# Changing a nanobody against the exodeoxyribonuclease 7 small subunit

The target was the exodeoxyribonuclease 7 small subunit from *Caulobacter vibrioides*.

Target sequence: MTDAANPPADISALSFEEALSQLERIVQELESGQAALERSIDIYERGAALKAHCEKKLEAARLKVEKIVLGQGGAVAAEPAEFN

Starting nanobody (numbered sequentially, not by an antibody scheme): EVQLVESGGGVVQPGGSLRLSCAASGFLFEVYMMSWVRQAPGKGPEWVSAITGSGGTTYYADSVKGRFTISRDNSKNTLYLQMNSLRPEDTALYYCAKDSGTRGRARFEISSQGTLVTVSS

Computed backbone of the complex, before any changes:
């Protein structure tokens, strides 16, 4: 069978845009004050993981943008990692 | 408290179709991956399908690929499983499950009895 191994872990499968959208929704939910304490702790912890995921993707993209900027303007200040 | 209520099961002939629904409450449905898991009589649980929170990516076990379609409607907090070309081996109790995500709990949170699908002539 198998593959009882289940689908990929939820957050690691998300694009930057999907993770950011989920994070925005979590912030709205927490700010509304509607969730009970236990639910608030659950979604806060998920938000922290989403934030970390977004930060990883932003840093990778920033490094790639620094490399790409060389092709646009010829100015060299820093070299970002490749985008994606 | 997480609550998941499945419906749409029933008895159907081989080759038939059913659409299962799962009404979710007690958590922010739209940000969690959701799955369908089934358990045939006398067997262990088998993961069937999963869908990301946005609905942008779906996953299927090989045994159902091409026959089943998972979807969700985040405005209604509802998860769906369209089951086509049903076979006797699809007979099982079907549960929807919330992926536990980052909490370190057991991977799937299942808080209901499921909905029974019986495929027989």
């Amino acid at each position: 069978m198998t593959d009882a191994a289940n689908p990929p872990a939820d957050i690691s499968a998300l694009s930057f845009e999907e993770a950011l959208s989920q994070l925005e929704r979590i912030v709205q939910e927490l700010e509304s004050g509607q969730a009970a304490l236990e639910r608030s702790i659950d979604i806060y912890e998920r938000g922290a993981a989403l934030k970390a995921h977004c930060e990883k993707k932003l840093e990778a993209a920033r490094l790639k943008v620094e490399k790409i900027v060389l092709g646009q303007g010829g100015a060299v200040a820093a070299e970002p990692a490749e985008f994606n | 408290e997480v609550q998941l209520v499945e419906s749409g099961g029933g008895v159907v002939q081989p080759g038939g179709s059913l659409r299962l629904s799962c009404a979710a409450s007690g958590f922010l449905f739209e940000v969690y991956m959701m799955s369908w898991v089934r358990q045939a009589p006398g067997k262990g649980p088998e993961w069937v399908s999963a869908i990301t929170g946005s609905g942008g990516t779906t996953y299927y076990a090989d045994s159902v690929k091409g026959r089943f379609t998972i979807s969700r409607d985040n405005s209604k907090n509802t998860l769906y499983l369209q089951m086509n070309s049903l076979r006797p081996e699809d007979t099982a109790l079907y549960y929807c499950a919330k992926d536990s995500g980052t909490r370190g709990r057991a991977r799937f949170e299942i808080s209901s009895q499921g909905t029974l699908v019986t495929v027989s002539s």

All structures and binding outcomes here were computed, and none was measured experimentally.

## Serine 54 to glycine, threonine 102 to serine

The starting binder had no reliable pose on the target, so neither Ser54 nor Thr102 had assignable partners. In this variant, the binder's predicted hold was about unchanged. Trimming these small polar side chains produced no defined interface, and the starting design remained the running best.

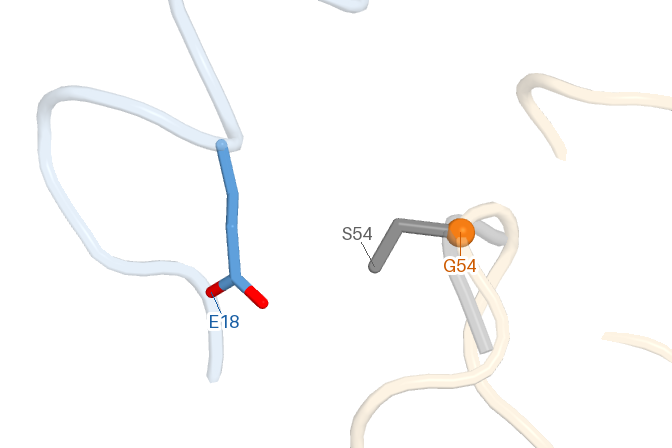
Serine 54 to glycine is shown with target Glu18; close-ups color old side chains gray, new ones orange and target residues blue. In every panel, a dashed line is a polar contact in that particular model; the description keeps to bonds found in a majority of the models.

## Valine 31 to isoleucine, threonine 102 to serine, arginine 103 to proline

Binder Val31, Thr102 and Arg103 likewise had no established contacts. This mutant was expected to bind much as the running best did. Its placement stayed uncertain, so removing the positive charge at 103 did not suffice in this combination.

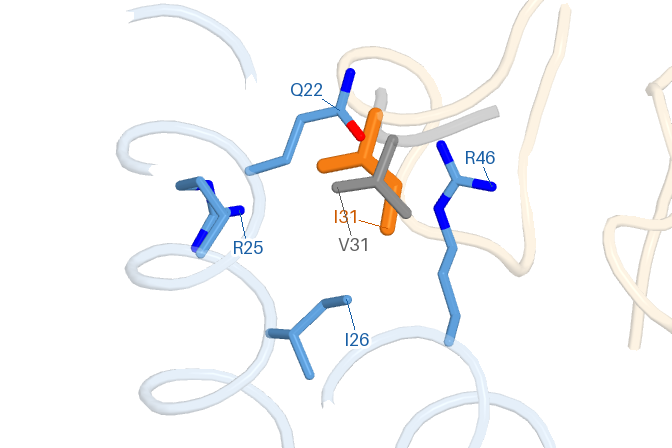
Valine 31 to isoleucine is shown with target Gln22, Arg25, Ile26 and Arg46.

## Valine 31 to isoleucine, glycine 56 to serine

Neither Val31 nor Gly56 had known partners in the starting binder. After both changes, predicted affinity was about the same.

Contacts did emerge, however. Binder Ile31 formed backbone hydrogen bonds with target Gln22 and Arg46 and rested against both and Ile26, while binder Ser56 hydrogen-bonded to target Glu18. These plausible interactions brought no clear gain, and the changes were set aside.

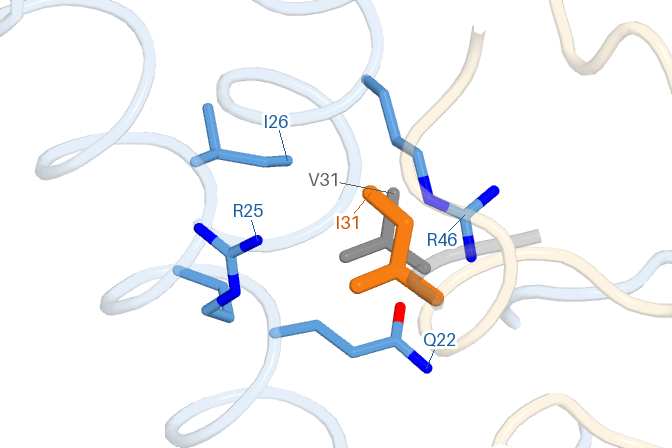
Valine 31 to isoleucine appears beside target Gln22, Arg25, Ile26 and Arg46.

## Glutamate 30 to aspartate, threonine 57 to serine, arginine 103 to aspartate

Binder Glu30, Thr57 and Arg103 had no dependable contacts. In this variant, the modelled hold on the target was stronger, and it became the running best.

Binder Asp30 lay against target Arg25 and formed a salt bridge with it. Binder Ser57 only grazed target Glu18, and binder Asp103 had no consistent partner. The shorter acid at 30 may have positioned its charge better, while charge reversal at 103 may have eased approach to the target's arginines. No single change could be credited.

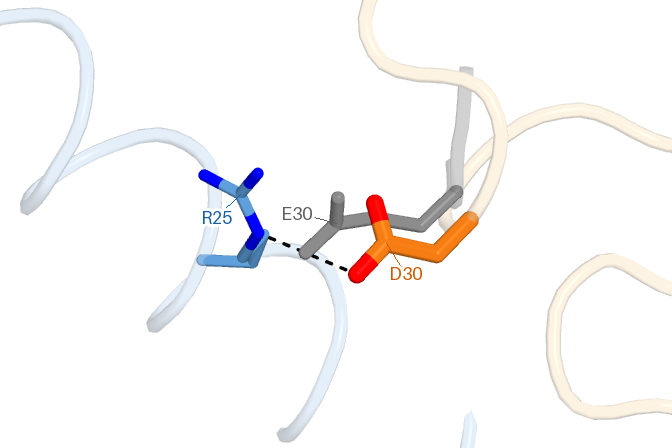
Glutamate 30 to aspartate is shown with target Arg25.

## Methionine 33 to lysine, glycine 56 to asparagine

In the new running best, Met33 nestled against target Pro8 and Asp10, with a backbone hydrogen bond to the latter. Binder Gly56 brushed target Glu18. The mutant was predicted to bind far less avidly, and its pose became unreliable. Lysine might seem a natural partner for aspartate, but a charge may have been costly where methionine supplied nonpolar packing. Asn56 could also have contributed.

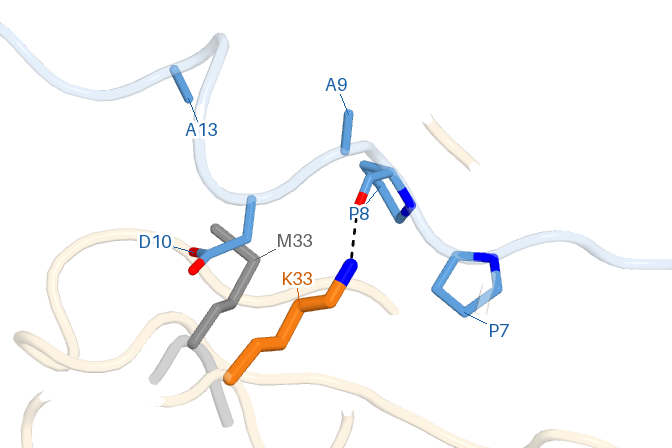
Methionine 33 to lysine is shown with target Pro7, Pro8, Ala9, Asp10 and Ala13.

## Serine 54 to glycine, threonine 102 to serine, revisited

Binder Ser54 now hydrogen-bonded to target Glu18, and binder Thr102 touched target Ile11 and Ala49. After these changes, predicted affinity was probably lower. No trustworthy pose remained. Glycine removed a hydrogen-bonding hydroxyl and serine removed a methyl group, losses that plausibly mattered once there was an interface to disturb.

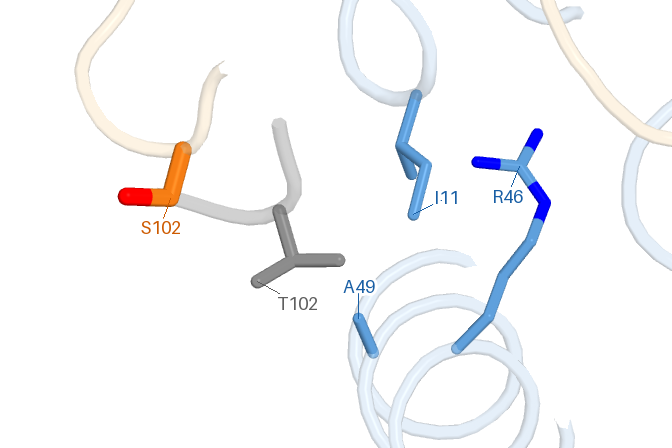
Threonine 102 to serine is shown with target Ile11, Arg46 and Ala49.

## Valine 31 to histidine, methionine 33 to histidine

Binder Val31 had backbone hydrogen bonds with target Gln22 and Arg46 and leaned on Gln22 and Arg25. Binder Met33 covered target Pro8 and Asp10. In the double-histidine variant, the computed hold was much weaker, with no secure placement. Rigid, polar rings probably fitted poorly at one or both of these nonpolar positions.

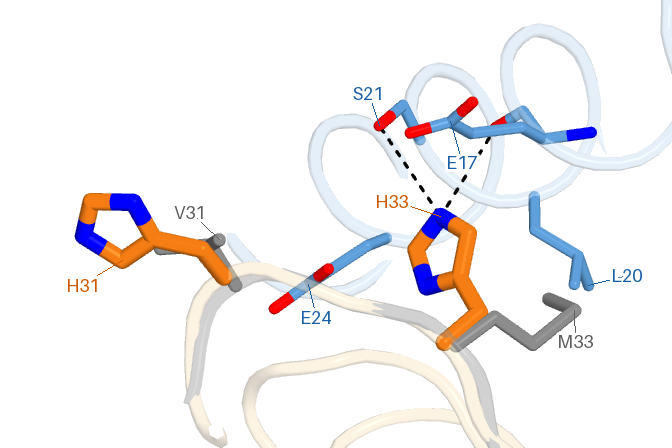
Histidines replacing Val31 and Met33 appear with target Glu17, Leu20, Ser21 and Glu24, with the old binder overlaid on the new pose.

## Methionine 33 to isoleucine, glycine 101 to glutamate

Binder Met33 met target Pro8 and Asp10, while binder Gly101 skimmed target Asp10, Ile11 and Arg46. This mutant was expected to bind far less avidly, and it could not be placed reliably. Isoleucine is hydrophobic but lacks methionine's flexible reach, and glutamate may have been repelled by target Asp10. Either could explain the loss.

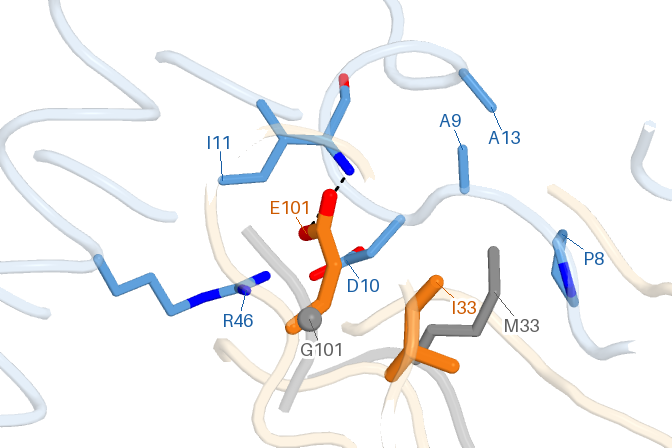
Methionine 33 to isoleucine and glycine 101 to glutamate appear with target Pro8, Asp10, Ile11 and Arg46.

## Tyrosine 32 to histidine, tyrosine 59 to leucine

Binder Tyr32 rested on target Arg46, and binder Tyr59 on target Pro8. After both were replaced, modelled affinity was much lower, and the pose was unresolved. Broad aromatic faces pack well against arginine and proline, and the smaller replacements may have failed to reproduce that fit.

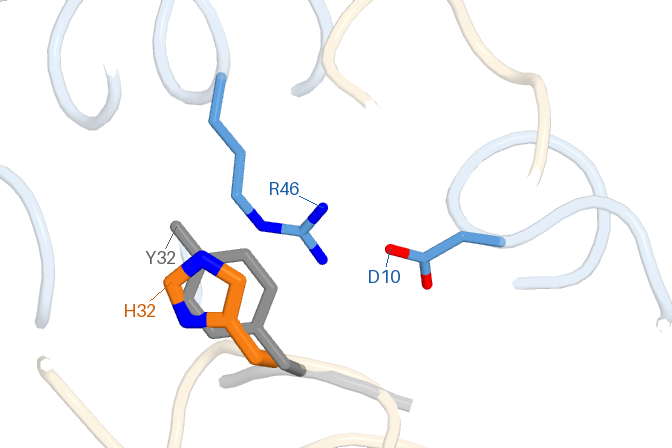
Tyrosine 32 to histidine is shown with target Asp10 and Arg46.

## Tyrosine 59 to phenylalanine, phenylalanine 108 to glutamine

Binder Tyr59 and Phe108 lay against target Pro8 and Pro7, respectively. In this variant, the predicted hold was weaker, without a dependable pose. Losing the ring at 108 was a plausible cause, although the missing hydroxyl at 59 could not be ruled out.

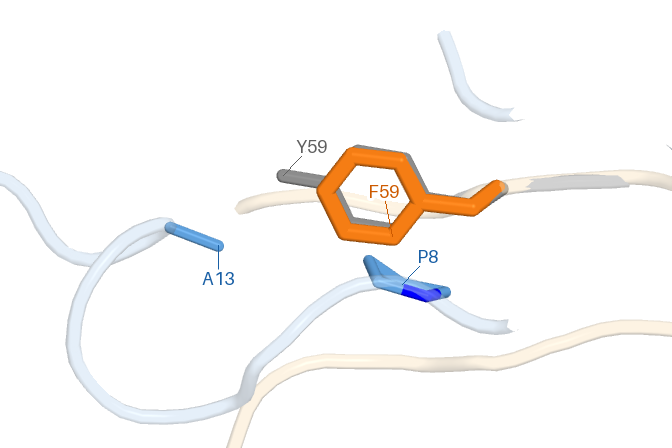
Tyrosine 59 to phenylalanine is shown with target Pro8 and Ala13.

## Leucine 28 to tyrosine, glycine 101 to methionine, threonine 102 to tyrosine

Binder Leu28 contacted target Arg25 and Glu29. Binder Gly101 grazed target Asp10, Ile11 and Arg46, while its neighbor Thr102 met target Ile11 and Ala49. The mutant was predicted to bind far less avidly, and no convincing pose emerged. Every change added bulk, which suggested crowding without locating it.

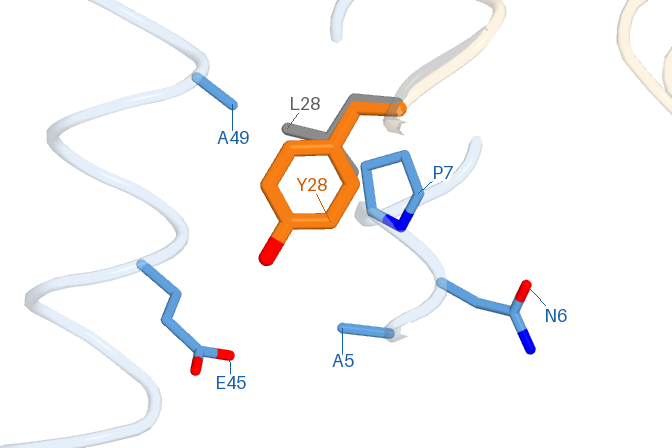
Leucine 28 to tyrosine appears with target Ala5, Asn6, Pro7, Glu45 and Ala49, with the old binder overlaid on the new pose.

## Leucine 28 to asparagine, tyrosine 32 to glutamate

Binder Leu28 lay along target Arg25 and Glu29, and binder Tyr32 against target Arg46. After these changes, computed affinity was much lower, and the contacts became uncertain. Any attraction between the new glutamate and target Arg46 apparently failed to compensate for the lost packing surface.

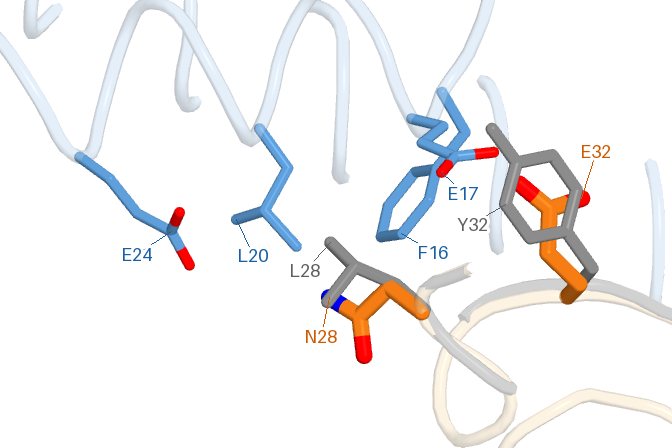
Leucine 28 to asparagine and tyrosine 32 to glutamate appear with target Phe16, Glu17, Leu20 and Glu24, with the old binder overlaid on the new pose.

## Serine 54 to aspartate, glycine 101 to leucine

Binder Ser54 hydrogen-bonded to target Glu18, and binder Gly101 lightly touched target Asp10, Ile11 and Arg46. In this variant, the modelled hold was weaker, with no settled pose. Aspartate would have set one acid against another, and leucine may have needed more room than glycine.

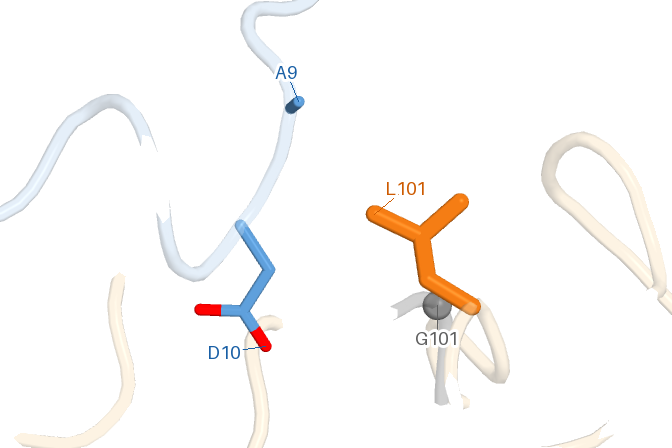
Glycine 101 to leucine is shown with target Ala9 and Asp10.

## Valine 31 to isoleucine, threonine 102 to serine

Binder Val31 engaged target Gln22, Arg25 and Arg46, and binder Thr102 met target Ile11 and Ala49. This mutant was expected to bind about as well as the running best, and was not kept.

Ile31 preserved the backbone hydrogen bonds and added packing against target Ile26 and Arg46, whereas Ser102 scarcely reached threonine's partners. These effects may have cancelled, but other contacts shifted too. For example, binder Tyr32 gained a hydrogen bond to target Asp42, binder Glu46 approached the like-charged target Asp3, and binder Ala50 left target Pro8.

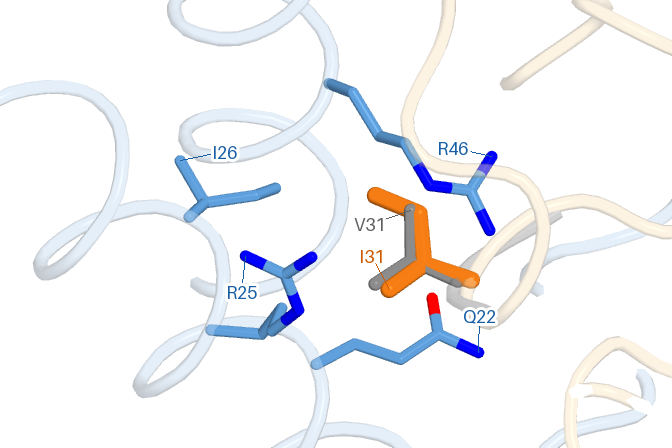
Valine 31 to isoleucine is drawn with target Gln22, Arg25, Ile26 and Arg46.

## Leucine 28 to tyrosine, serine 57 to arginine

Binder Leu28 touched target Arg25 and Glu29, while binder Ser57 just reached target Glu18. After both changes, predicted affinity was far lower. No reliable pose supported a salt bridge from the new arginine to Glu18. Both variants containing Tyr28 had fared badly, casting suspicion on that ring, though neither isolated it.

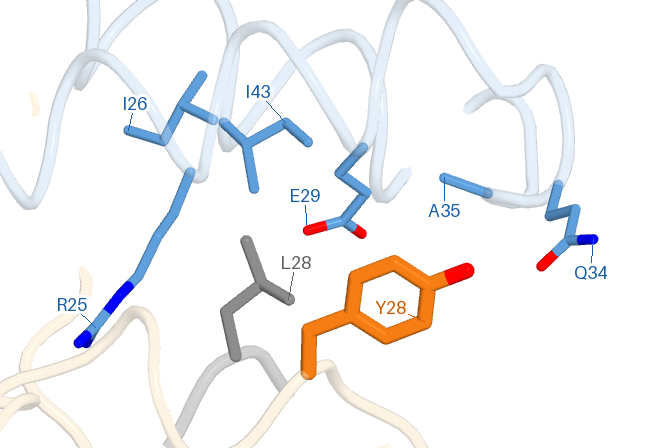
Leucine 28 to tyrosine is shown with target Arg25, Ile26, Glu29 and Ile43.

## Tyrosine 32 to tryptophan, methionine 33 to phenylalanine

Binder Tyr32 sat against target Arg46, and binder Met33 against target Pro8 and Asp10. The mutant was predicted to bind much less avidly, and its placement was doubtful. Both replacements offered ample nonpolar surface, so shape probably mattered here as well as hydrophobicity.

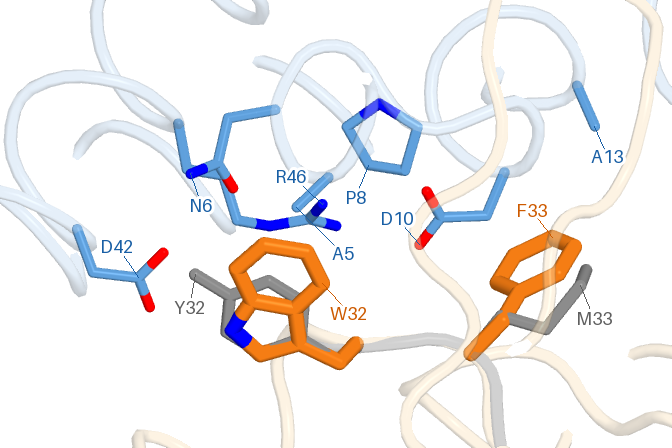
Tyrosine 32 to tryptophan and methionine 33 to phenylalanine appear with target Pro8, Asp10, Asp42 and Arg46, with the old binder overlaid on the new pose.

## Valine 31 to isoleucine, glycine 56 to serine, revisited

Binder Val31 contacted target Gln22, Arg25 and Arg46, and binder Gly56 brushed target Glu18. In this variant, the computed hold was stronger, and both changes joined the running best.

Ile31 kept the backbone hydrogen bonds and extended its packing to target Ile26 and Arg46. Ser56 hydrogen-bonded to target Glu18, although binder Thr52 lost contact with target Leu14. Added packing and the new hydroxyl could both have helped. The same pair had made little difference to the starting design, so its benefit apparently depended on the changes adopted since.

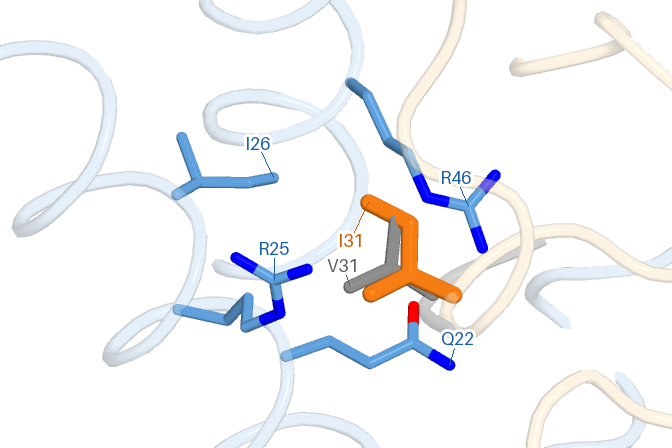
Valine 31 to isoleucine appears among target Gln22, Arg25, Ile26 and Arg46.

## Threonine 52 to leucine, threonine 102 to isoleucine

Binder Thr52 now lacked a consistent partner, and binder Thr102 rested only on target Ala49. After these changes, predicted affinity was higher, and both were kept.

Leu52 reached target Ala13 and Leu14, and Ile102 fitted against target Ile11, Arg46 and Ala49, while binder Trp47 lost contact with target Asn6. Larger hydrophobic side chains probably covered these mostly nonpolar patches better than threonine, though their contributions were not separated.

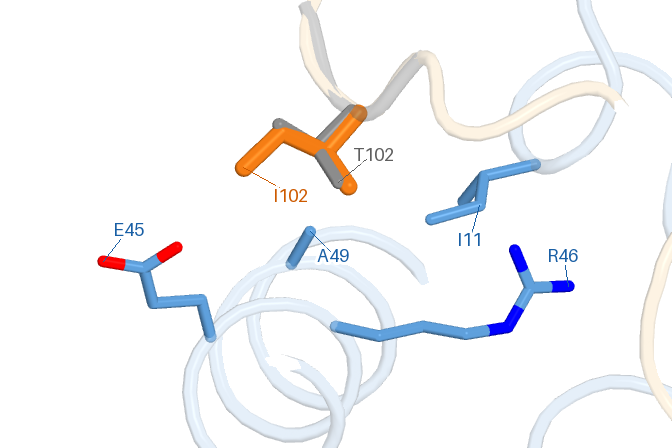
Threonine 102 to isoleucine is shown with target Ile11, Glu45, Arg46 and Ala49.

## The overall best design

The best design carried Asp30, Ile31, Leu52, Ser56, Ser57, Ile102 and Asp103. It was predicted to bind far better than the start, with moderate confidence in its interface.

Final sequence: EVQLVESGGGVVQPGGSLRLSCAASGFLFDIYMMSWVRQAPGKGPEWVSAILGSGSSTYYADSVKGRFTISRDNSKNTLYLQMNSLRPEDTALYYCAKDSGIDGRARFEISSQGTLVTVSS

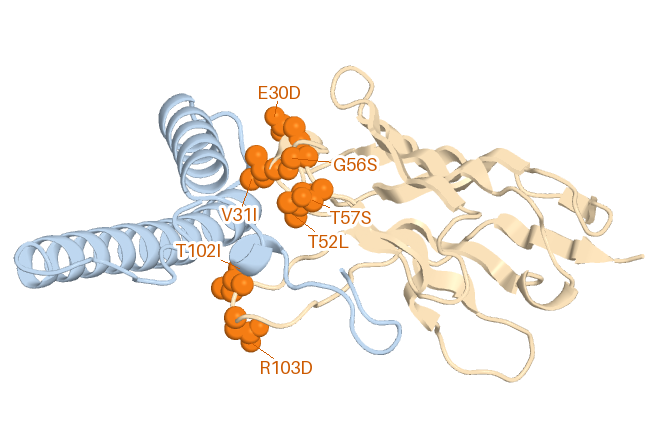
The final complex shows the target in pale blue, the binder in pale orange and the changed side chains as orange spheres.

## What this target wanted from a binder

Along the target's helices, the predictions favored a short acid at binder position 30 for target Arg25, isoleucine at 31 for target Gln22, Ile26 and Arg46, and small hydroxyl side chains at 54 and 56 for target Glu18. Binder Leu28 and Tyr32 supplied packing against target Glu29 and Arg46, respectively.

Around target Pro7 and Pro8, they favored retaining the binder's flexible Met33 and aromatic Trp47, Tyr59 and Phe108. Branched hydrophobic residues suited binder position 52, facing target Ala13 and Leu14, and position 102, facing target Ile11 and Ala49.

The predictions disfavored variants that replaced binder Leu28, Tyr32, Met33, Tyr59 or Phe108, enlarged Gly101, or put an acid at 54. Because changes always came in groups, these preferences were inferences from combinations, best tested one position at a time.